# Fitting a Nanobody to Glutathione S-Transferase

This site on glutathione S-transferase mixes charged side chains with aromatic rings and aliphatic patches. How can a nanobody cover the oily surfaces while replacing the hydrogen bonds that neighbouring polar groups make with water?

Target sequence: MSIIFHITRCEQWENAKLEGVYRGDTLDSEGFVHCSTSKQIVKVANTLFRSQKGLVLLSIETGRVQSEIRYEGAEGSELYPHIYGPLNINAVVKVIDFEPAKNGMFVPPKGIRQSRHKPPCSGRGH

Starting nanobody: EVQLLESGGGEVQPGGSLRLSCAASGFTFSSSAMSWYRQAPGKQREWVSVIHSEISKFYAESVKGRFTISRDNAKNTLYLQMSSLRAEDTAVYYCAKLEFLSPYPHRRYWGQGTLVTVKP

This is the structural model for those sequences.
């Protein structure tokens, strides 16, 4: 079993929980949900999501994903996981707030080494 | 250079069937992920289906069970068999070659499109 990651907006994840399935922004336009391995997630965040707030990181257990996962990428380059269909909610085993540092850059998540007991998507205190 | 030419569009009544074809050249067809997209008037182009191999095919939820993607690698031809057509299926259908980039977004090479009209 391996874990893959998906970056999304907090409200998208909350809506997916109500609907029972996560579709993301790209399923209808591209045909799959973009994911990353642990080694890829910070590069993806800093390349495509830099300075964006209100994000969460979904930890997805590949063995629970009902849609097919393919690892795809440019010839000679690293491969990225793509989920070819809707993402069933019970495949998401952890959700972590994923906020940039003050300089707008993301750092590796600490979810494996240190569990957060605070619910994700908290807007409290601001 | 990548060349894609769609054909097989036309007018059909609801519940009818059409088979779309896409002749491909200028790349190694058998090793390429090939897709169908569609664009209805006034809407964004949307993904319909993709084929990586005869055992690796995926469909948009709106067409699942009604459309079948297939390919003939000897003829460099991609197909879309459409059945149980509905008014909502009216669109220009595009053949696309998918080129994966790292990390993303990925590149698509497009054909010129073929019009499918589902009339009452």
């Amino acid at each position: 079993m391996s874990i893959i990651f998906h970056i999304t907006r907090c409200e998208q994840w909350e809506n997916a929980k109500l609907e029972g399935v996560y579709r993301g922004d790209t399923l209808d336009s591209e045909g799959f949900v973009h994911c990353s391995t642990s080694k890829q997630i910070v590069k993806v965040a800093n390349t495509l999501f830099r300075s964006q707030k209100g994000l969460v990181l979904l930890s997805i257990e590949t063995g629970r994903v009902q849609s097919e996962i393919r690892y795809e990428g440019a010839e000679g380059s690293e491969l990225y996981p793509h989920i070819y269909g809707p993402l069933n909610i019970n495949a998401v085993v952890k959700v972590i707030d994923f906020e940039p540092a003050k300089n707008g850059m993301f750092v590796p998540p600490k979810g494996i080494r240190q569990s957060r007991h605070k619910p994700p998507c908290s807007g409290r205190g601001h | 250079e990548v060349q894609l030419l769609e054909s097989g569009g036309g007018e059909v009544q609801p519940g009818g069937s059409l088979r779309l074809s896409c002749a491909a050249s200028g790349f190694t067809f058998s090793s390429s992920a090939m897709s169908w997209y569609r664009q209805a008037p006034g809407k964004q182009r949307e993904w319909v289906s993709v084929i990586h191999s005869e055992i690796s095919k995926f469909y948009a939820e709106s067409v699942k069970g009604r459309f079948t993607i297939s390919r003939d690698n000897a003829k460099n031809t991609l197909y879309l068999q459409m059945s149980s057509l509905r008014a909502e299926d009216t669109a220009v259908y595009y053949c696309a070659k998918l080129e994966f980039l790292s990390p993303y977004p990925h590149r698509r090479y497009w054909g010129q499109g073929t019009l499918v009209t589902v009339k009452p």

All structures and binding outcomes here are computed, not measured. Numbering runs sequentially along each chain, without an antibody scheme. Each trial mutates the template, meaning the best design so far.

## Trial 1

Problem: Binder Phe58 rests against target Glu68, Arg70 and Tyr84, while Leu98 grazes target Phe32. What do F58L and L98Y do?

Solution: They are expected to reduce affinity, so the template stays. Leu58 moves to target Gly31 and Gly85, while Tyr98 meets target Phe32 and hydrogen-bonds to the Glu30 backbone. These gains may not repay the lost aromatic packing.

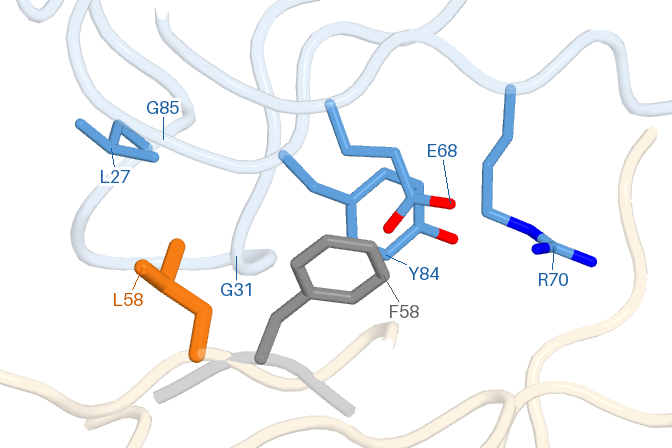
F58L (old side chain gray, new orange) with target residues in blue, including Glu68, Arg70 and Tyr84. Only one of the repeated predictions is pictured each time, with dashes for its possible hydrogen bonds; the text follows the consensus of the predictions, so the two can differ.

## Trial 2

Problem: Binder Ser102 lightly touches target Lys43, Ala74, Ser77, Glu78 and Tyr80. How does S102V fare?

Solution: Predicted affinity falls sharply. No reliable pose emerges, but valine may be too bulky or nonpolar here.

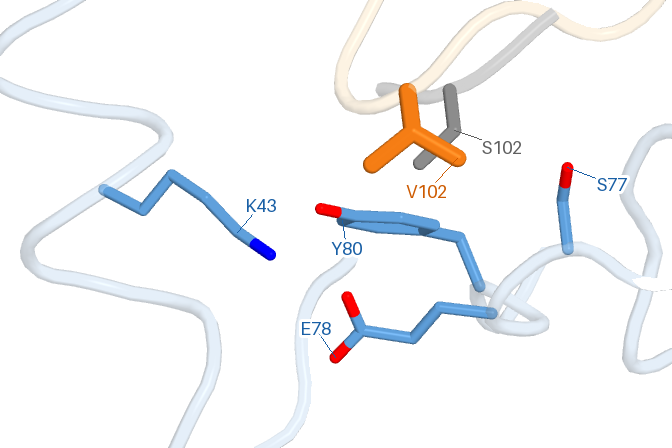
S102V near target Lys43, Ser77, Glu78 and Tyr80.

## Trial 3

Problem: Binder Ser56 hydrogen-bonds to target Arg70. What follows from S56R?

Solution: The mutation is expected to reduce affinity greatly. The complex cannot be modelled confidently, perhaps because two long, positive side chains would meet.

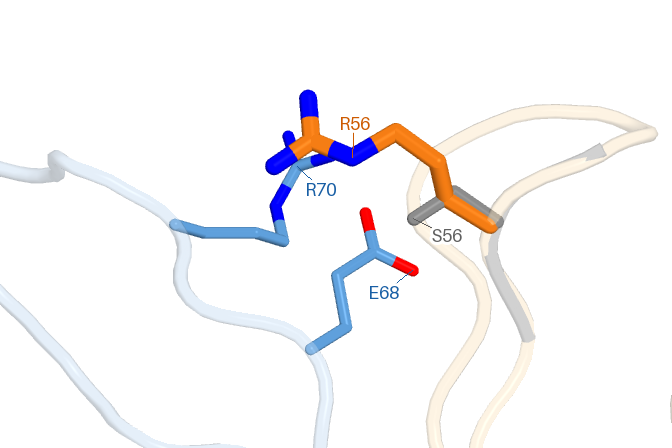
S56R, overlaid on the template's pose, with target Glu68 and Arg70.

## Trial 4

Problem: In the binder's CDR3 loop, Leu101 and Ser102 make only glancing contacts, both reaching target Ala74. What about L101P with S102G?

Solution: A large affinity loss is predicted, with no dependable pose. Proline restricts the backbone and glycine loosens it, so either could reshape the loop.

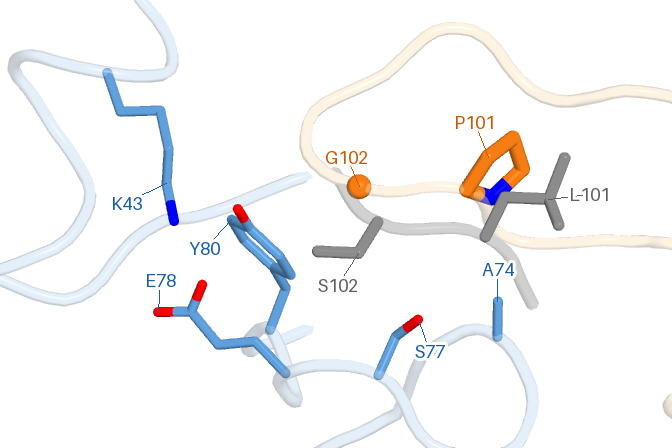
L101P and S102G near target Lys43, Ala74 and Tyr80.

## Trial 5

Problem: Binder Leu101 grazes target Ala74, while His106 lies against target Phe32 and His82, hydrogen-bonding to the latter. What do L101Y and H106T do?

Solution: They are expected to enhance affinity greatly, and both enter the template. Tyr101 still only grazes, but Thr106 hydrogen-bonds to target Glu30 through both side chain and backbone. Binder Ser102 gains a hydrogen bond to target His82, and Pro103 and Tyr104 reach target Leu48 and Thr47, respectively.

A better-seated CDR3 probably outweighs the contacts that binder His52 and Phe100 lose with target Tyr84 and His82. Neither mutation is tested alone.

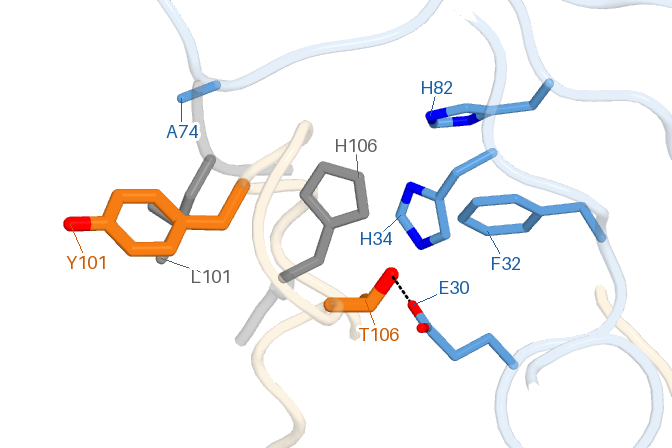
L101Y and H106T with target Glu30, Phe32, Ala74 and His82.

## Trial 6

Problem: Binder Pro105 brushes target Glu30, the hydrogen-bond partner of binder Thr106. How do P105R and T106Y fare?

Solution: Expected affinity drops steeply, and the pose is uncertain. Tyrosine may not fit threonine's place, or the loop may need proline's rigidity.

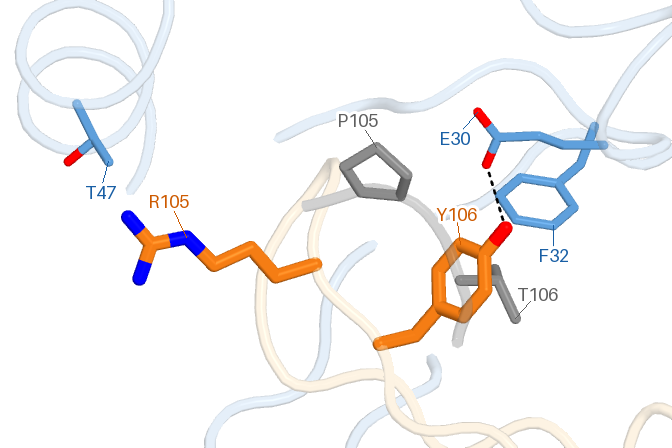
P105R and T106Y near target Glu30, Phe32 and Thr47.

## Trial 7

Problem: Binder Phe58 covers target Glu68, Arg70 and Tyr84, while Pro103 nestles against target Val44, Leu48 and Tyr80. What follows from F58L with P103I?

Solution: The pair is expected to reduce affinity severely and yields no trustworthy pose. Both replacements are hydrophobic, suggesting that shape also matters.

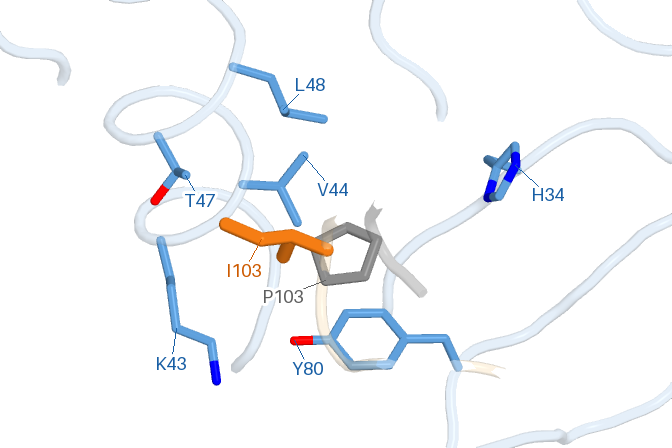
P103I with target Val44, Leu48 and Tyr80.

## Trial 8

Problem: Binder Ser32 in CDR1 and Lys57 in CDR2 have no lasting target contacts. What do S32Y and K57T do?

Solution: Together they are expected to enhance affinity, and both are carried forward. Tyr32 just reaches target Glu75, Thr57 has no steady partner, and binder His52 regains its hydrogen bond to target Tyr84. The benefit may come indirectly, through loop positioning.

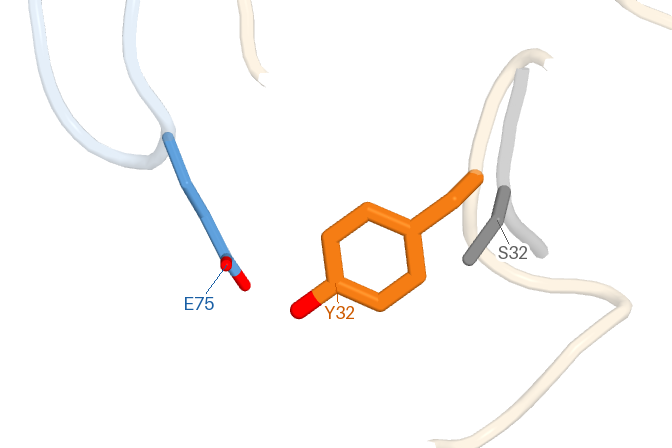
S32Y beside target Glu75.

## Trial 9

Problem: Binder His52 hydrogen-bonds to target Arg70, Glu72 and Tyr84, while Tyr101 skims target Ala74. What about H52F with Y101E?

Solution: Much lower affinity is predicted. Phe52 touches the same three residues without hydrogen-bonding, and Glu101 makes no lasting contact. Covering polar groups with a nonpolar ring is a likely cost, though the added charge may contribute.

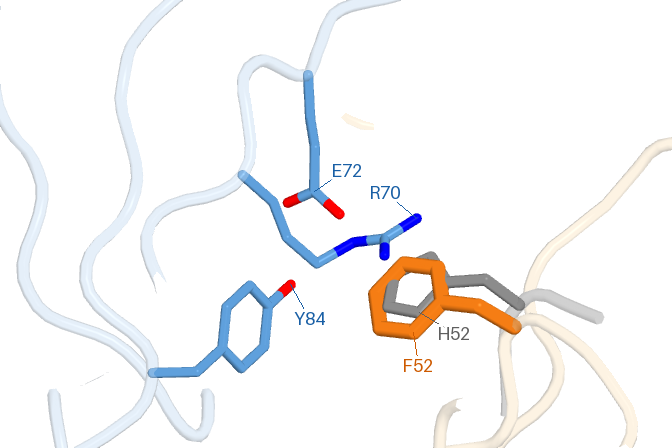
H52F with target Arg70, Glu72 and Tyr84.

## Trial 10

Problem: Binder His52 has those three polar partners. Binder Phe100 lies against target Phe32, Glu72 and Gly73, with a backbone hydrogen bond to Ala74. How do H52T and F100M fare?

Solution: They are expected to reduce affinity sharply, leaving no credible pose. Threonine may be too short to span histidine's partners, and methionine lacks a flat ring.

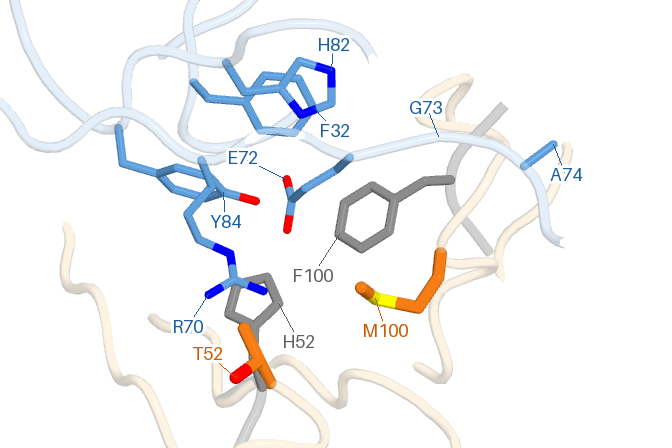
H52T and F100M, overlaid on the template's pose, with target Phe32, Arg70, Glu72 and Tyr84.

## Trial 11

Problem: Binder His52 and Phe58 both press against target Arg70 and Tyr84. What follows from H52N with F58Q?

Solution: Computed affinity falls greatly. The pose shifts: Asn52 hydrogen-bonds to target Glu68, and Gln58 meets target Gly31, Tyr84 and Gly85. Binder Trp47, Ser56 and Ser102 lose hydrogen bonds, suggesting that one or both rings align the wider interface.

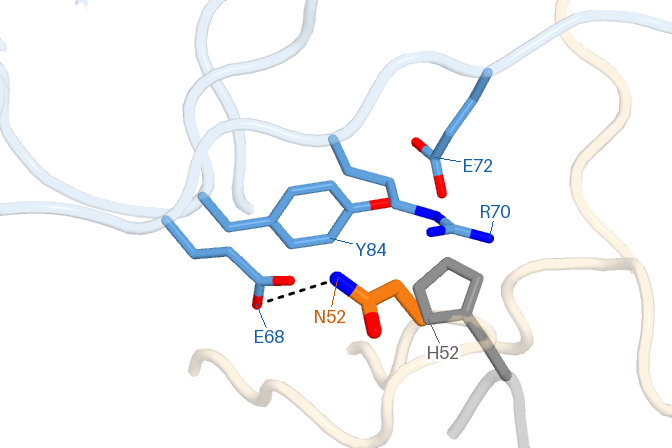
H52N with target Glu68, Arg70, Glu72 and Tyr84.

## Trial 12

Problem: Binder Ser102 touches target Tyr80 and hydrogen-bonds to His82, while binder Pro105 brushes target Glu30. What do S102T and P105W do?

Solution: A large reduction in affinity is expected, with no reliable pose. Threonine keeps the hydroxyl but branches like valine, so crowding is plausible. Tryptophan could equally disrupt the loop.

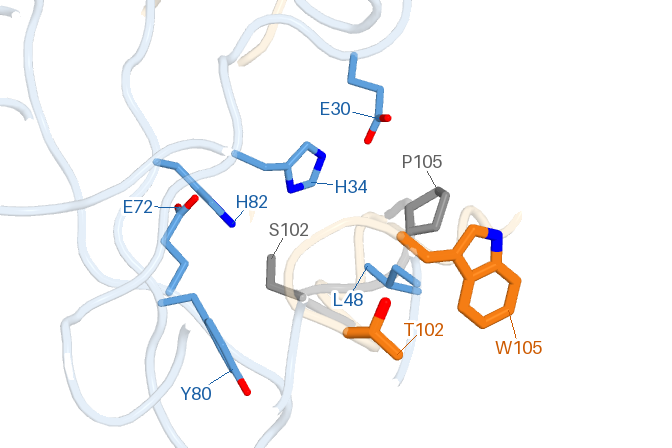
S102T and P105W near target Glu30, Tyr80 and His82.

## Trial 13

Problem: Binder His52 hydrogen-bonds to target Arg70, Glu72 and Tyr84, and binder Thr106 to target Glu30. What about H52T with T106F?

Solution: This pair is expected to reduce affinity greatly. The pose is unresolved, but both polar networks are probably disturbed.

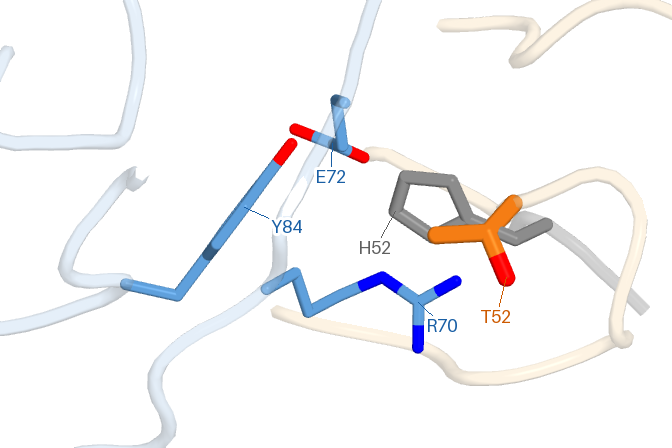
H52T with target Arg70, Glu72 and Tyr84.

## Trial 14

Problem: Binder Ile55 in CDR2 has no persistent target contact. How does I55G fare?

Solution: Enhanced affinity is expected, and the mutation joins the template. Gly55 makes no steady contact either, but target Arg70 trades its hydrogen bond with binder Ser56 for a salt bridge with binder Glu54. Glycine's backbone freedom may let the charges meet.

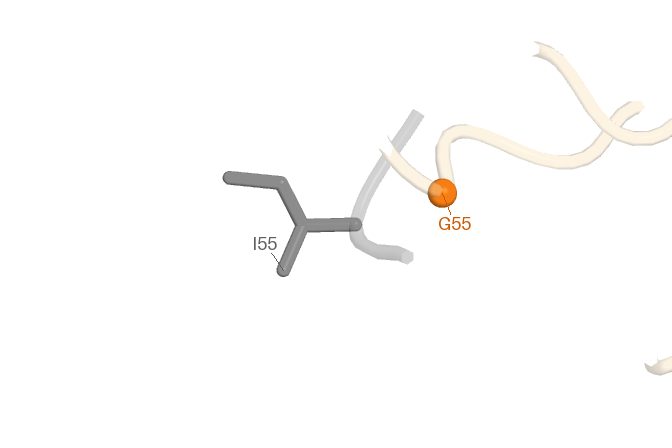
I55G, with no target residue close enough to draw.

## Trial 15

Problem: Binder His52 engages target Arg70, Glu72 and Tyr84, while Pro103 fits against target Val44, Leu48 and Tyr80. What follows from H52A with P103A?

Solution: Predicted affinity drops steeply, and no convincing pose appears. The alanines probably sacrifice hydrogen bonds at one patch and snug packing at the other.

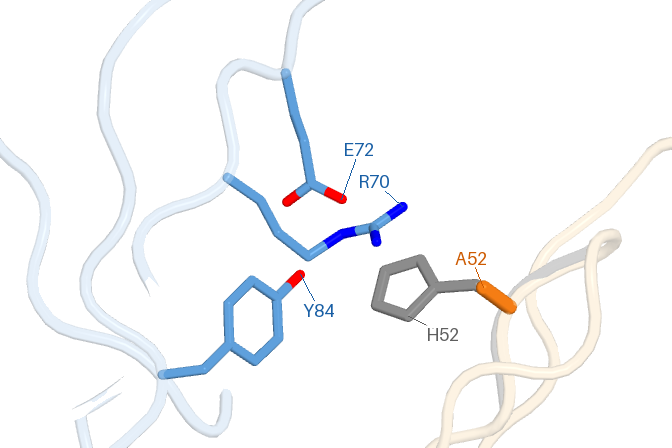
H52A, overlaid on the template's pose, with target Arg70, Glu72 and Tyr84.

## Trial 16

Problem: Binder Phe58 contacts target Glu68, Arg70 and Tyr84, while Phe100 contacts target Phe32, Glu72 and Gly73. What do F58H and F100H do?

Solution: They are expected to reduce affinity greatly. His58 hydrogen-bonds to target Glu68 but leaves Arg70, and His100 bonds to target Glu72 and the Ala74 backbone. Binder His52 loses its bonds to target Glu72 and Tyr84, so the new polar rings may compete with an existing network.

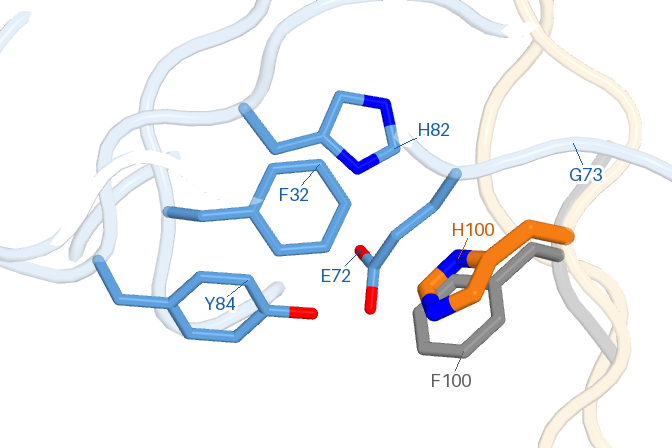
F100H with target Phe32, Glu72, Gly73 and His82.

## What the target wants

The best design comes from trial 14 and carries S32Y, I55G, K57T, L101Y and H106T. It has a confidently modelled interface and far higher predicted affinity than the start.

Final nanobody: EVQLLESGGGEVQPGGSLRLSCAASGFTFSSYAMSWYRQAPGKQREWVSVIHSEGSTFYAESVKGRFTISRDNAKNTLYLQMSSLRAEDTAVYYCAKLEFYSPYPTRRYWGQGTLVTVKP

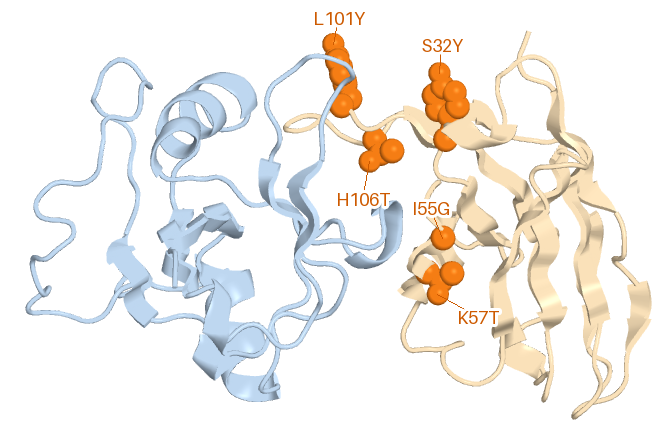
The final complex, with the target pale blue, the binder pale orange and side chains that differ from the start as orange spheres.

In the binder's CDR2, the predictions favor His52 for hydrogen bonds to target Arg70, Glu72 and Tyr84, with the nonpolar ring of Phe58 alongside. They also favor flexible Gly55 beside acidic Glu54, which pairs with target Arg70. Framework Tyr37 and Trp47 hold the target backbone at Ser29 and Asp28.

In CDR3, they favor aromatic Phe100 against target Phe32, small polar Ser102 at target His82, and compact Thr106 at target Glu30. The rings of binder Pro103 and Tyr104 cover the patch around target Leu48.

The predictions disfavor arginine at binder position 56 and branching at 102. Replacing His52, Phe58, Phe100 or Pro103, or adding bulk at 105 and 106, also looks costly, although that evidence comes from paired mutations.